The target is a GIY-YIG domain-containing protein from Pseudomonadota: MAWFVYLIECTDGSVYTGVAVDVERRYAEHAAGKGARYTRAHPPARLLARFPHPDRSSALKAEHAIKRLSASEKRALARQP

The starting antibody Fv, numbered sequentially along its heavy (H:) and light (L:) chains, is: VH: QVQLVQSGAEVKKPGSSVKVSCKASGGFRLQLHISWVRQAPGQGLEWMGWIETLSDFSNYAQKFQGRVIITADESSNTAYMELNSLKSEDTAVYYCAKHAYTRDKGTGYIETGGLRIWGQGTMVTVSS VL: DIVLTQTPLSLPVSLGDQASISCRSSQSLLDDSDYNYLHWYLQKPGQSPKLLIYKASNRASGVPDRFSGSGSGTDFTLKISRVEAEDLGVYFCSQVTQLPTTTFGAGTKLELK

Folding the sequences together gives this model.
């Protein structure tokens, strides 16, 4: 079972970082205003990227590290070929 | 352009350890995944493991579990591979390589997999 | 776990020939999104490997269009439409299973007759 760290680009240009097993379902929750305080205040525009991890612990460590990045740096992760 | 520059060749005795460095030019923060691959003389490529540099999460091939330690130091933009309890069979060129990211059209999925940028290799010779 | 079997192990050619290299996987490499996580590399003598093809059929940046990859599931092929001197070397297929494992085939040496 893979866990993902995912990035949501919000309509105001900010980038939200989260973790989930089912990223599509979690994104739908964010888009419906049921995801997190941040994305209720900063509506999602699109799913920008997702990165697989083998377990929840590794995904949470990665989420913590990625949350420290600027929005510009998070977009750079998503644009890498 | 990212370049990966590795430490120089080493000659080691059986039973000892080696630690090979891999420095990423152009910054380490966005070089999310680094793998280590070795190649014994005249032989094929053997994947050893990888590290996610931002989180220090590492995974190892089963063959190397317990003998290999892969680490990263963000402040110096350097990944390391340490191989312990060396045997003559560990004589090889050791490469670090950066994972390519591909983007799934339609879902935004970014997959790590192919090794696009490789270091120059570090020859480690284990002899008595 | 997953074994990649390359054939042939040695492929002697003349310049200008078409060349074809096979990679067979012991398990399907097709994911739920219909992607095949099989990659091809070329290692020229004295050099590090270079990525040629990723995800079965996509050429890496800078790779000439005479290289093409095909196949799905368990059977994959790398073709070179007209072999040039710079194409000589050892070709490896590789796969990424579920994280974290990566494996390589044993290699196919493309060499002059």
């Amino acid at each position: 079972m893979a866990w993902f760290v995912y990035l949501i680009e919000c309509t105001d240009g900010s980038v939200y970082t989260g973790v989930a097993v089912d990223v599509e379902r979690r994104y739908a929750e964010h888009a419906a205003g049921k995801g997190a305080r941040y994305t209720r205040a900063h509506p999602p525009a699109r799913l920008l990227a997702r990165f697989p991890h083998p377990d929840r612990s590794s995904a949470l460590k990665a989420e913590h590290a990625i949350k420290r990045l600027s929005a510009s740096e998070k977009r750079a992760l998503a644009r890498q070929p | 352009q990212v370049q990966l520059v590795q430490s120089g060749a080493e000659v080691k005795k059986p039973g000892s350890s080696v630690k090979v460095s891999c420095k990423a030019s152009g910054g380490f923060r966005l070089q999310l995944h680094i793998s280590w691959v070795r190649q014994a003389p005249g032989q094929g490529l053997e994947w050893m493991g990888w590290i996610e540099t931002l989180s220090d999460f590492s995974n190892y091939a089963q063959k190397f579990q317990g003998r290999v330690i892969i680490t990263a130091d963000e402040s110096s933009n350097t990944a390391y591979m340490e191989l312990n309890s060396l045997k003559s069979e560990d004589t090889a060129v050791y490469y670090c390589a950066k994972h390519a990211y591909t983007r799934d059209k339609g879902t935004g999925y970014i997959e790590t997999g192919g090794l696009r940028i490789w270091g120059q290799g570090t020859m480690v010779t284990v002899s008595s | 776990d997953i074994v990649l079997t390359q054939t042939p192990l040695s492929l002697p050619v003349s310049l200008g020939d078409q060349a074809s290299i096979s990679c067979r996987s012991s398990q399907s490499l097709l994911d739920d999104s219909d992607y095949n996580y099989l990659h091809w590399y070329l290692q020229k003598p004295g050099q590090s490997p270079k990525l040629l093809i990723y995800k079965a059929s996509n050429r890496a940046s800078g790779v000439p269009d005479r290289f093409s990859g095909s196949g799905s599931g368990t059977d994959f092929t790398l073709k070179i439409s007209r072999v040039e001197a710079e194409d000589l070397g050892v070709y490896f297929c590789s796969q990424v299973t579920q994280l974290p494992t990566t494996t390589f085939g044993a290699g196919t040496k493309l060499e002059l007759k």

All structures and binding effects here are computed predictions; none has been measured.

## Round 1

If H:E52L + H:L54I + H:Y109E is introduced, binding is predicted to weaken. In the starting design, H:E52 hydrogen-bonds to target H53, H:L54 grazes a helix, and H:Y109 in CDR-H3 rests on target F4, R50 and P52. Giving up both a hydrogen bond and an aromatic ring may be costly, but the variant has no reliable pose to inspect.

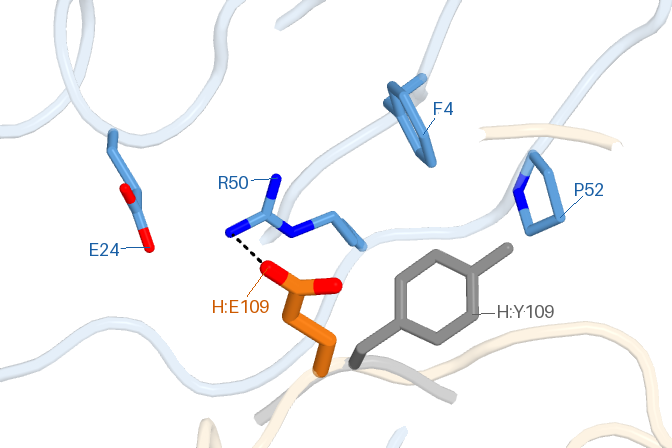
H:Y109E near target F4, R50 and P52, with the old side chain gray, the new one orange and target residues blue. The close-ups each come from a single predicted structure, whose polar contacts are dashed; the text counts only contacts that most of the models share.

## Round 2

With H:F57Y + H:Y109E in place, the binder is expected to underperform the current lead, still the starting design. H:F57 in CDR-H2 lies against target P54 and S58, and tyrosine adds only a hydroxyl. Trading the H:Y109 ring for a charge is more drastic, though the variant's uncertain placement leaves the cause open.

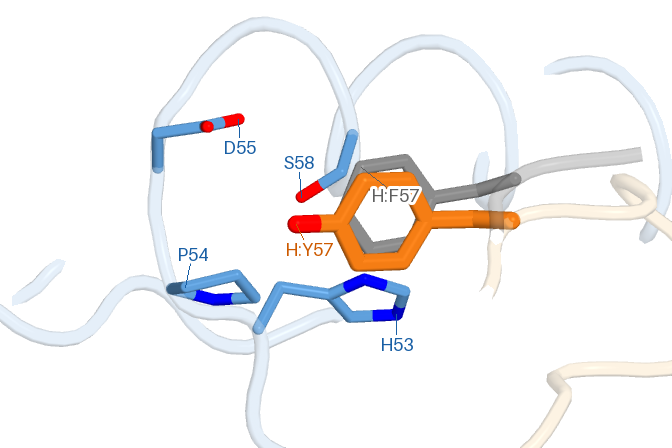
H:F57Y beside target P54 and S58.

## Round 3

H:L32Q + H:Y101L + H:K105R versus the current lead: weaker predicted binding. H:L32 brushes target F51, H:Y101 skims target Q80 and P81, and H:K105 has no lasting partner. No dependable pose emerges, and such light contacts explain little, although polar glutamine may be a poor neighbor for the F51 ring.

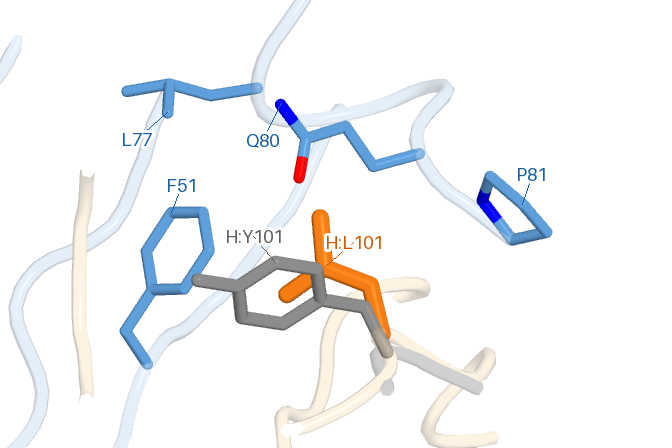
H:Y101L overlaid on the lead's pose, near target F51, Q80 and P81.

## Round 4

The binder bearing H:R29G + H:Y109F + L:L99G is predicted to stick less well than the current lead, and cannot be placed with confidence. The glycines remove H:R29's salt bridge to target E73 and L:L99's packing against target P52. They may also loosen their loops, while H:Y109 loses just its hydroxyl.

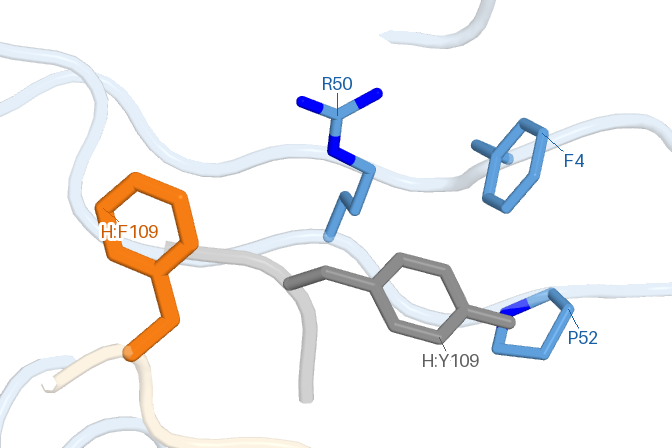
H:Y109F overlaid on the lead's pose, with target F4, R50 and P52.

## Round 5

If H:L32V + H:F57W goes in, modelled binding weakens. Valine shortens a side chain that only just reaches target F51, and tryptophan enlarges the ring against target P54 and S58. Either could spoil the fit, but the new contacts are uncertain.

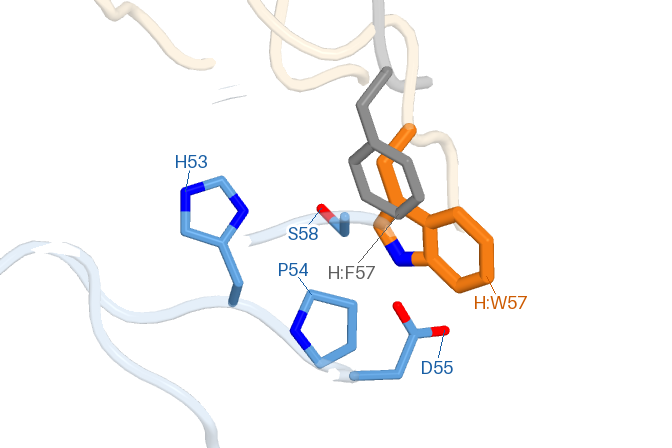
H:F57W near target H53, P54 and S58.

## Round 6

With H:L54I + H:Y109E in place, the binder is predicted to trail the current lead, again without a trustworthy pose. This repeats round 1 while sparing H:E52, the partner of target H53. Branching the side chain near target I66 and replacing the ring on target F4, R50 and P52 are together enough to hurt this design.

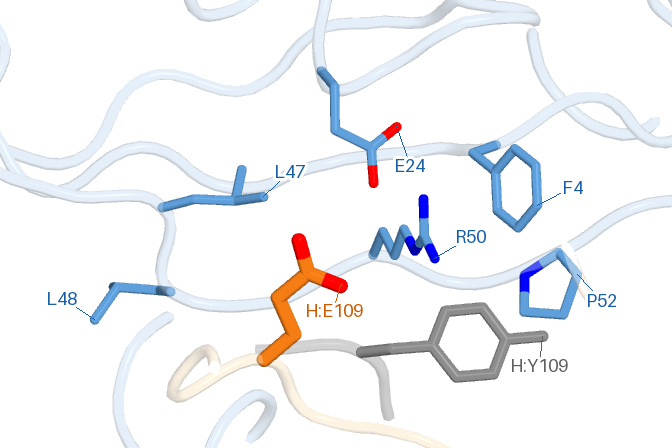
H:Y109E with target F4, L48, R50 and P52.

## Round 7

H:Q31Y + H:L54I + L:L99P versus the current lead: stronger predicted binding, so all three carry forward.

Where leucine only grazed the helix, H:I54 settles against target I66 and L69, a good chemical match for its branched hydrocarbon side chain. In CDR-L3, L:P99 extends the old contact with target P52 to H53 and P54, and may stiffen its loop. H:Y31 lightly touches target Q80, whereas glutamine had no steady partner, and H:R29 gains a backbone hydrogen bond to Q80. Broader packing plausibly explains the gain, but no mutation can claim it alone.

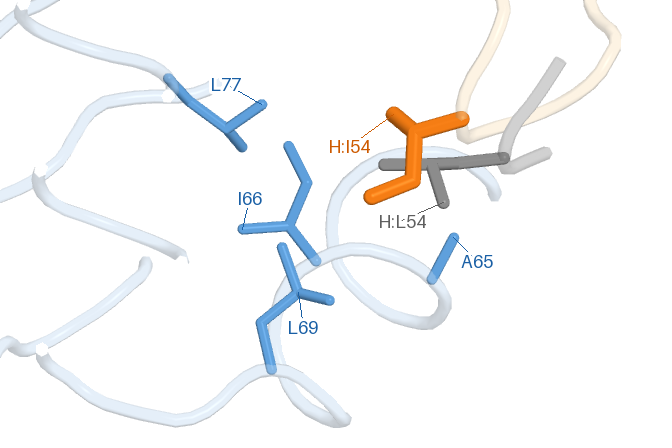
H:L54I beside target A65, I66 and L69.

## Round 8

The binder bearing H:L32N + H:S55H + H:I110Y is expected to stick far worse than the current lead. In that lead, H:L32 nestles against target F51 and L77, H:S55 sits on target A62, and H:I110 grazes target R50. The variant finds no convincing pose. Asparagine probably suits the greasy patch poorly, and the two new rings may crowd the interface.

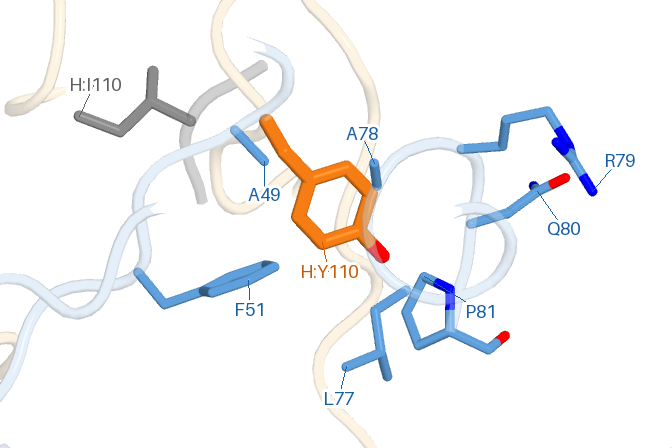
H:I110Y near target A49, F51 and A78.

## Round 9

If H:R29F + H:I110Q is introduced, predicted binding stays about the same, and the lead is kept. H:F29 gives up arginine's links to target E73 and Q80, while H:Q110 packs against target F51 in place of isoleucine's faint touch on R50. As the pose shifts, H:Y31 gains target F51 and H53, but H:L32 loses F51 and L77, and H:I54 loses L69. The changes seem to cancel.

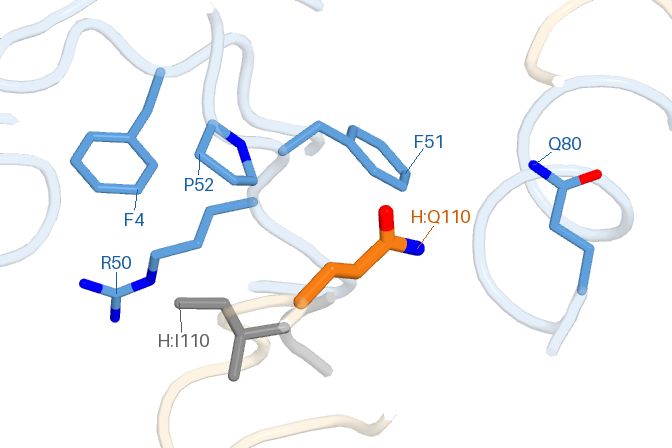
H:I110Q beside target R50, F51 and P52.

## Round 10

With H:F57Q + H:A100L in place, the binder is predicted to outbind the current lead, and replaces it. The ring on target P54 and S58 gives way to a flexible amide that hydrogen-bonds to the S58 backbone and lies along S58 and K61, a sensible match for polar helix residues. H:L100, like the alanine before it, makes no steady contact, though it could reshape CDR-H3.

The binder also moves. H:F28 reaches target P81, and L:D34 forms a salt bridge with target R50 while nearing the like-charged E24. H:R29 loses its salt bridge and backbone hydrogen bond.

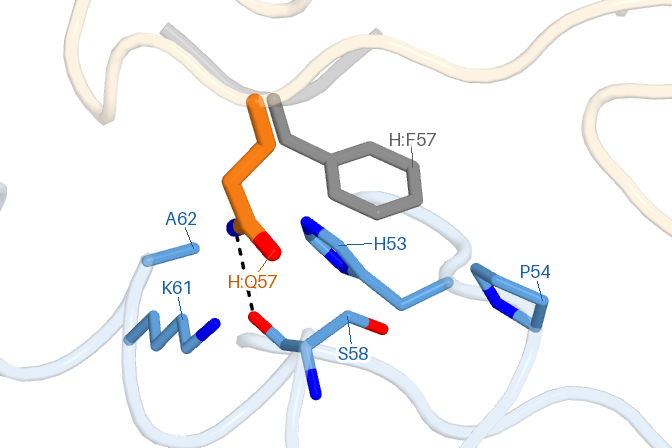
H:F57Q with target P54, S58 and K61.

## Round 11

H:Y101L + H:Y109E versus the current lead: stronger computed binding, making this the new lead. H:L101 keeps tyrosine's contact with target Q80 but drops F51. H:Y109 has by now moved onto target A49, with backbone hydrogen bonds to L48 and R50; H:E109 instead lies against F4, R50 and P52. Its negative charge may suit R50, although no salt bridge is modelled.

In the shifted pose, H:R29 regains target E73 and meets L69, but approaches the positive R68. H:F28 and H:K98 let go of target P81, and H:E52 loses its bond to target H53. Both mutations appeared in earlier losers, so their value probably depends on the surrounding sequence.

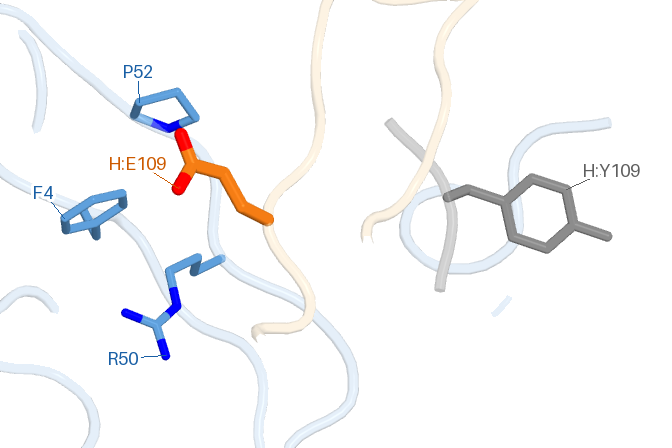
H:Y109E near target F4, R50 and P52, with the old binder overlaid on the new pose.

## Round 12

The binder bearing H:E52L + H:Q57Y is predicted to stick better than the current lead, and both mutations stay. H:E52 now only skims target H53 and A62, so leucine, itself just brushing H53 and S58, may remove a poorly compensated charge. H:Y57 trades glutamine's hydrogen bonds to target S58 for packing on P54; aromatic rings often pair well with proline.

Another shift brings H:F28 onto target L77 and H:Y31 onto target F51, with a hydrogen bond to H53. H:R29 leaves target R68, L69 and E73. Some of the benefit may therefore arise in CDR-H1, away from either mutation.

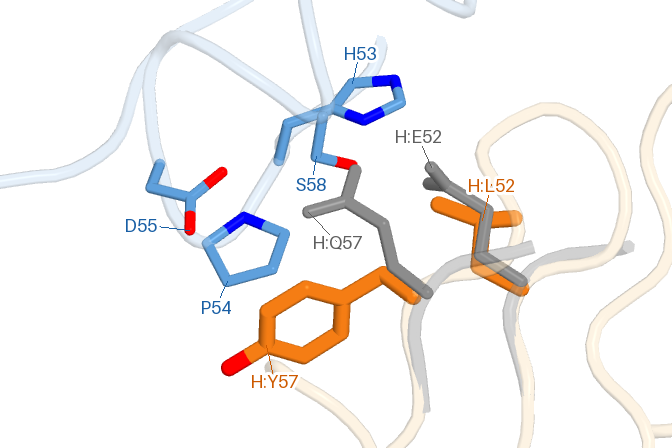
H:E52L + H:Q57Y near target H53, P54 and S58, with the old binder overlaid on the new pose.

## Round 13

If H:F28T + H:Y31S + H:L101G is introduced, binding is expected to weaken sharply. Small polar residues replace the rings covering target F51, H53 and L77, and glycine removes a light touch on target Q80 and P81. With no reliable pose, lost aromatic packing is a likely but unproven cause.

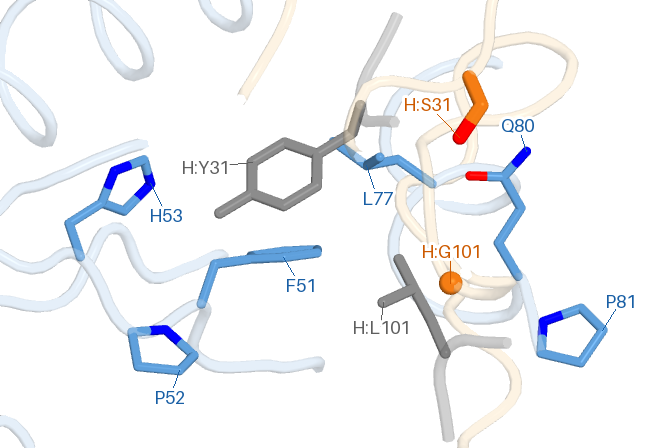
H:Y31S + H:L101G overlaid on the lead's pose, near target F51, H53, L77 and Q80.

## Round 14

With H:Y57W + H:R103H in place, modelled binding falls far below the current lead's. Tryptophan retains target P54 and adds S58, while histidine exchanges arginine's hydrogen bond to the target L48 backbone for packing on F51. The lost bond or the bulkier ring may be responsible, but the contacts hardly explain so large a drop.

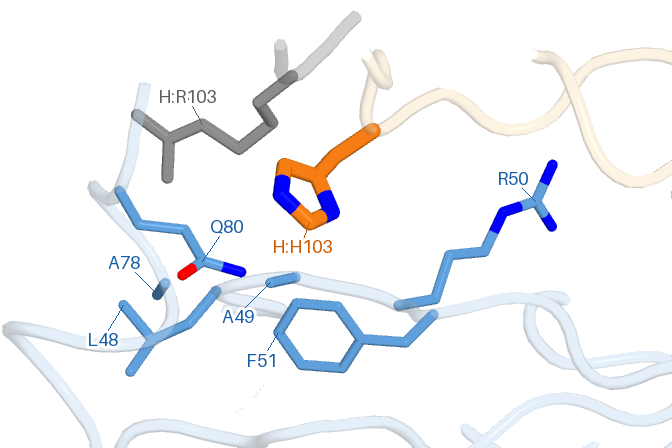
H:R103H beside target L48, R50 and F51.

## Round 15

H:F28L + H:Y57S versus the current lead: much weaker predicted binding. H:L28 loses phenylalanine's hold on target L77, and H:S57 leaves target P54 to graze S58. H:L30 picks up L77, but apparently cannot make up for two missing rings.

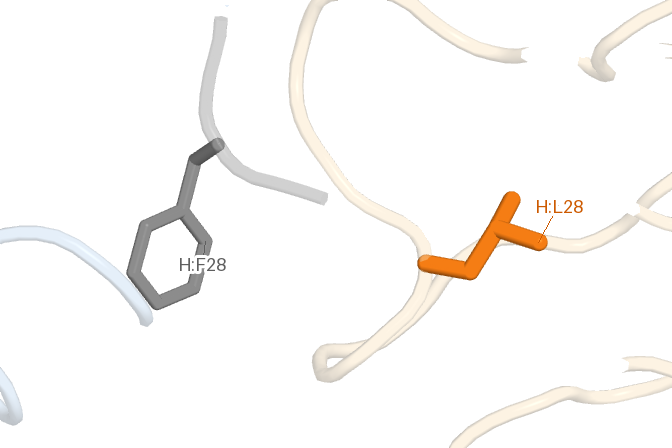
H:F28L, with the old binder overlaid on the new pose and no target residue close enough to draw.

## Round 16

The binder bearing H:Y57K + H:R103A is predicted to stick far worse than the current lead, and its placement is unresolved. Lysine offers target P54 no ring, and alanine cannot reproduce arginine's hydrogen bond to the target L48 backbone. As in round 14, the two positions change together, so their costs cannot be separated.

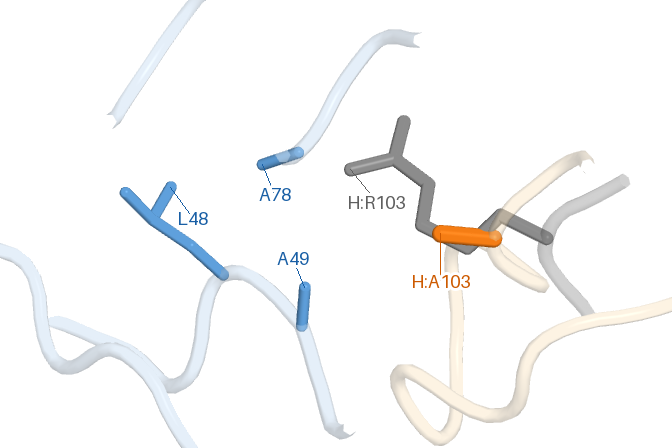
H:R103A near target L48, A49 and A78.

## The resulting design

The best design is the round 12 lead, predicted to bind far better than the start: VH: QVQLVQSGAEVKKPGSSVKVSCKASGGFRLYLHISWVRQAPGQGLEWMGWILTISDYSNYAQKFQGRVIITADESSNTAYMELNSLKSEDTAVYYCAKHLLTRDKGTGEIETGGLRIWGQGTMVTVSS VL: DIVLTQTPLSLPVSLGDQASISCRSSQSLLDDSDYNYLHWYLQKPGQSPKLLIYKASNRASGVPDRFSGSGSGTDFTLKISRVEAEDLGVYFCSQVTQPPTTTFGAGTKLELK

It carries H:Q31Y + H:E52L + H:L54I + H:F57Y + H:A100L + H:Y101L + H:Y109E + L:L99P, and its interface is modelled with confidence.

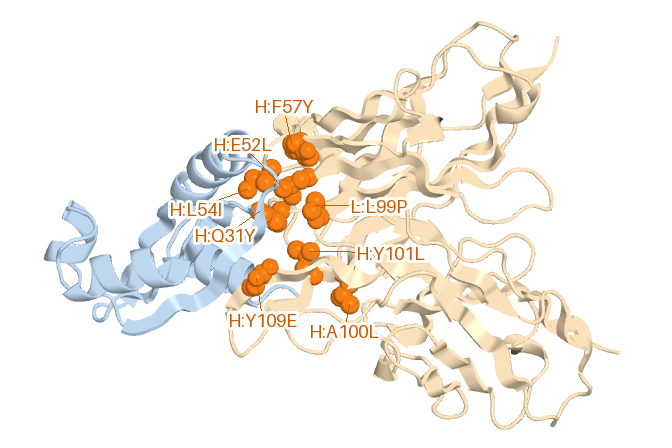
The final complex, with the target pale blue, the binder pale orange and mutated side chains as orange spheres.

## What this target wants

The predictions favor aromatic and aliphatic cover for the target's nonpolar patches. H:F28 and H:Y31 share target L77, with the tyrosine also covering F51 and hydrogen-bonding to H53, while H:Y57 rests on target P54. Branched H:I54 fits target A62, A65 and I66, and H:L30 meets target L69. Polar partners border this packing: small H:S55 hydrogen-bonds to target S58, and framework H:E74 forms a salt bridge with target R68.

Along the target's strand, the models favor backbone recognition by CDR-H3. H:T107, H:G108 and H:I110 make backbone hydrogen bonds with target R50, and long H:R103 reaches the L48 backbone. H:I110 also covers target A49 and F51, while H:E109, favored only in its later combination, lies over F4, R50 and P52.

The predictions disfavor combinations that shrink the CDR-H1 rings, make H:L32 polar, replace H:R103, or put tryptophan, serine or lysine at H:57. The salt bridge to target E73 appears dispensable. Because every round changes several residues, these preferences are best applied together and rechecked whenever the pose moves.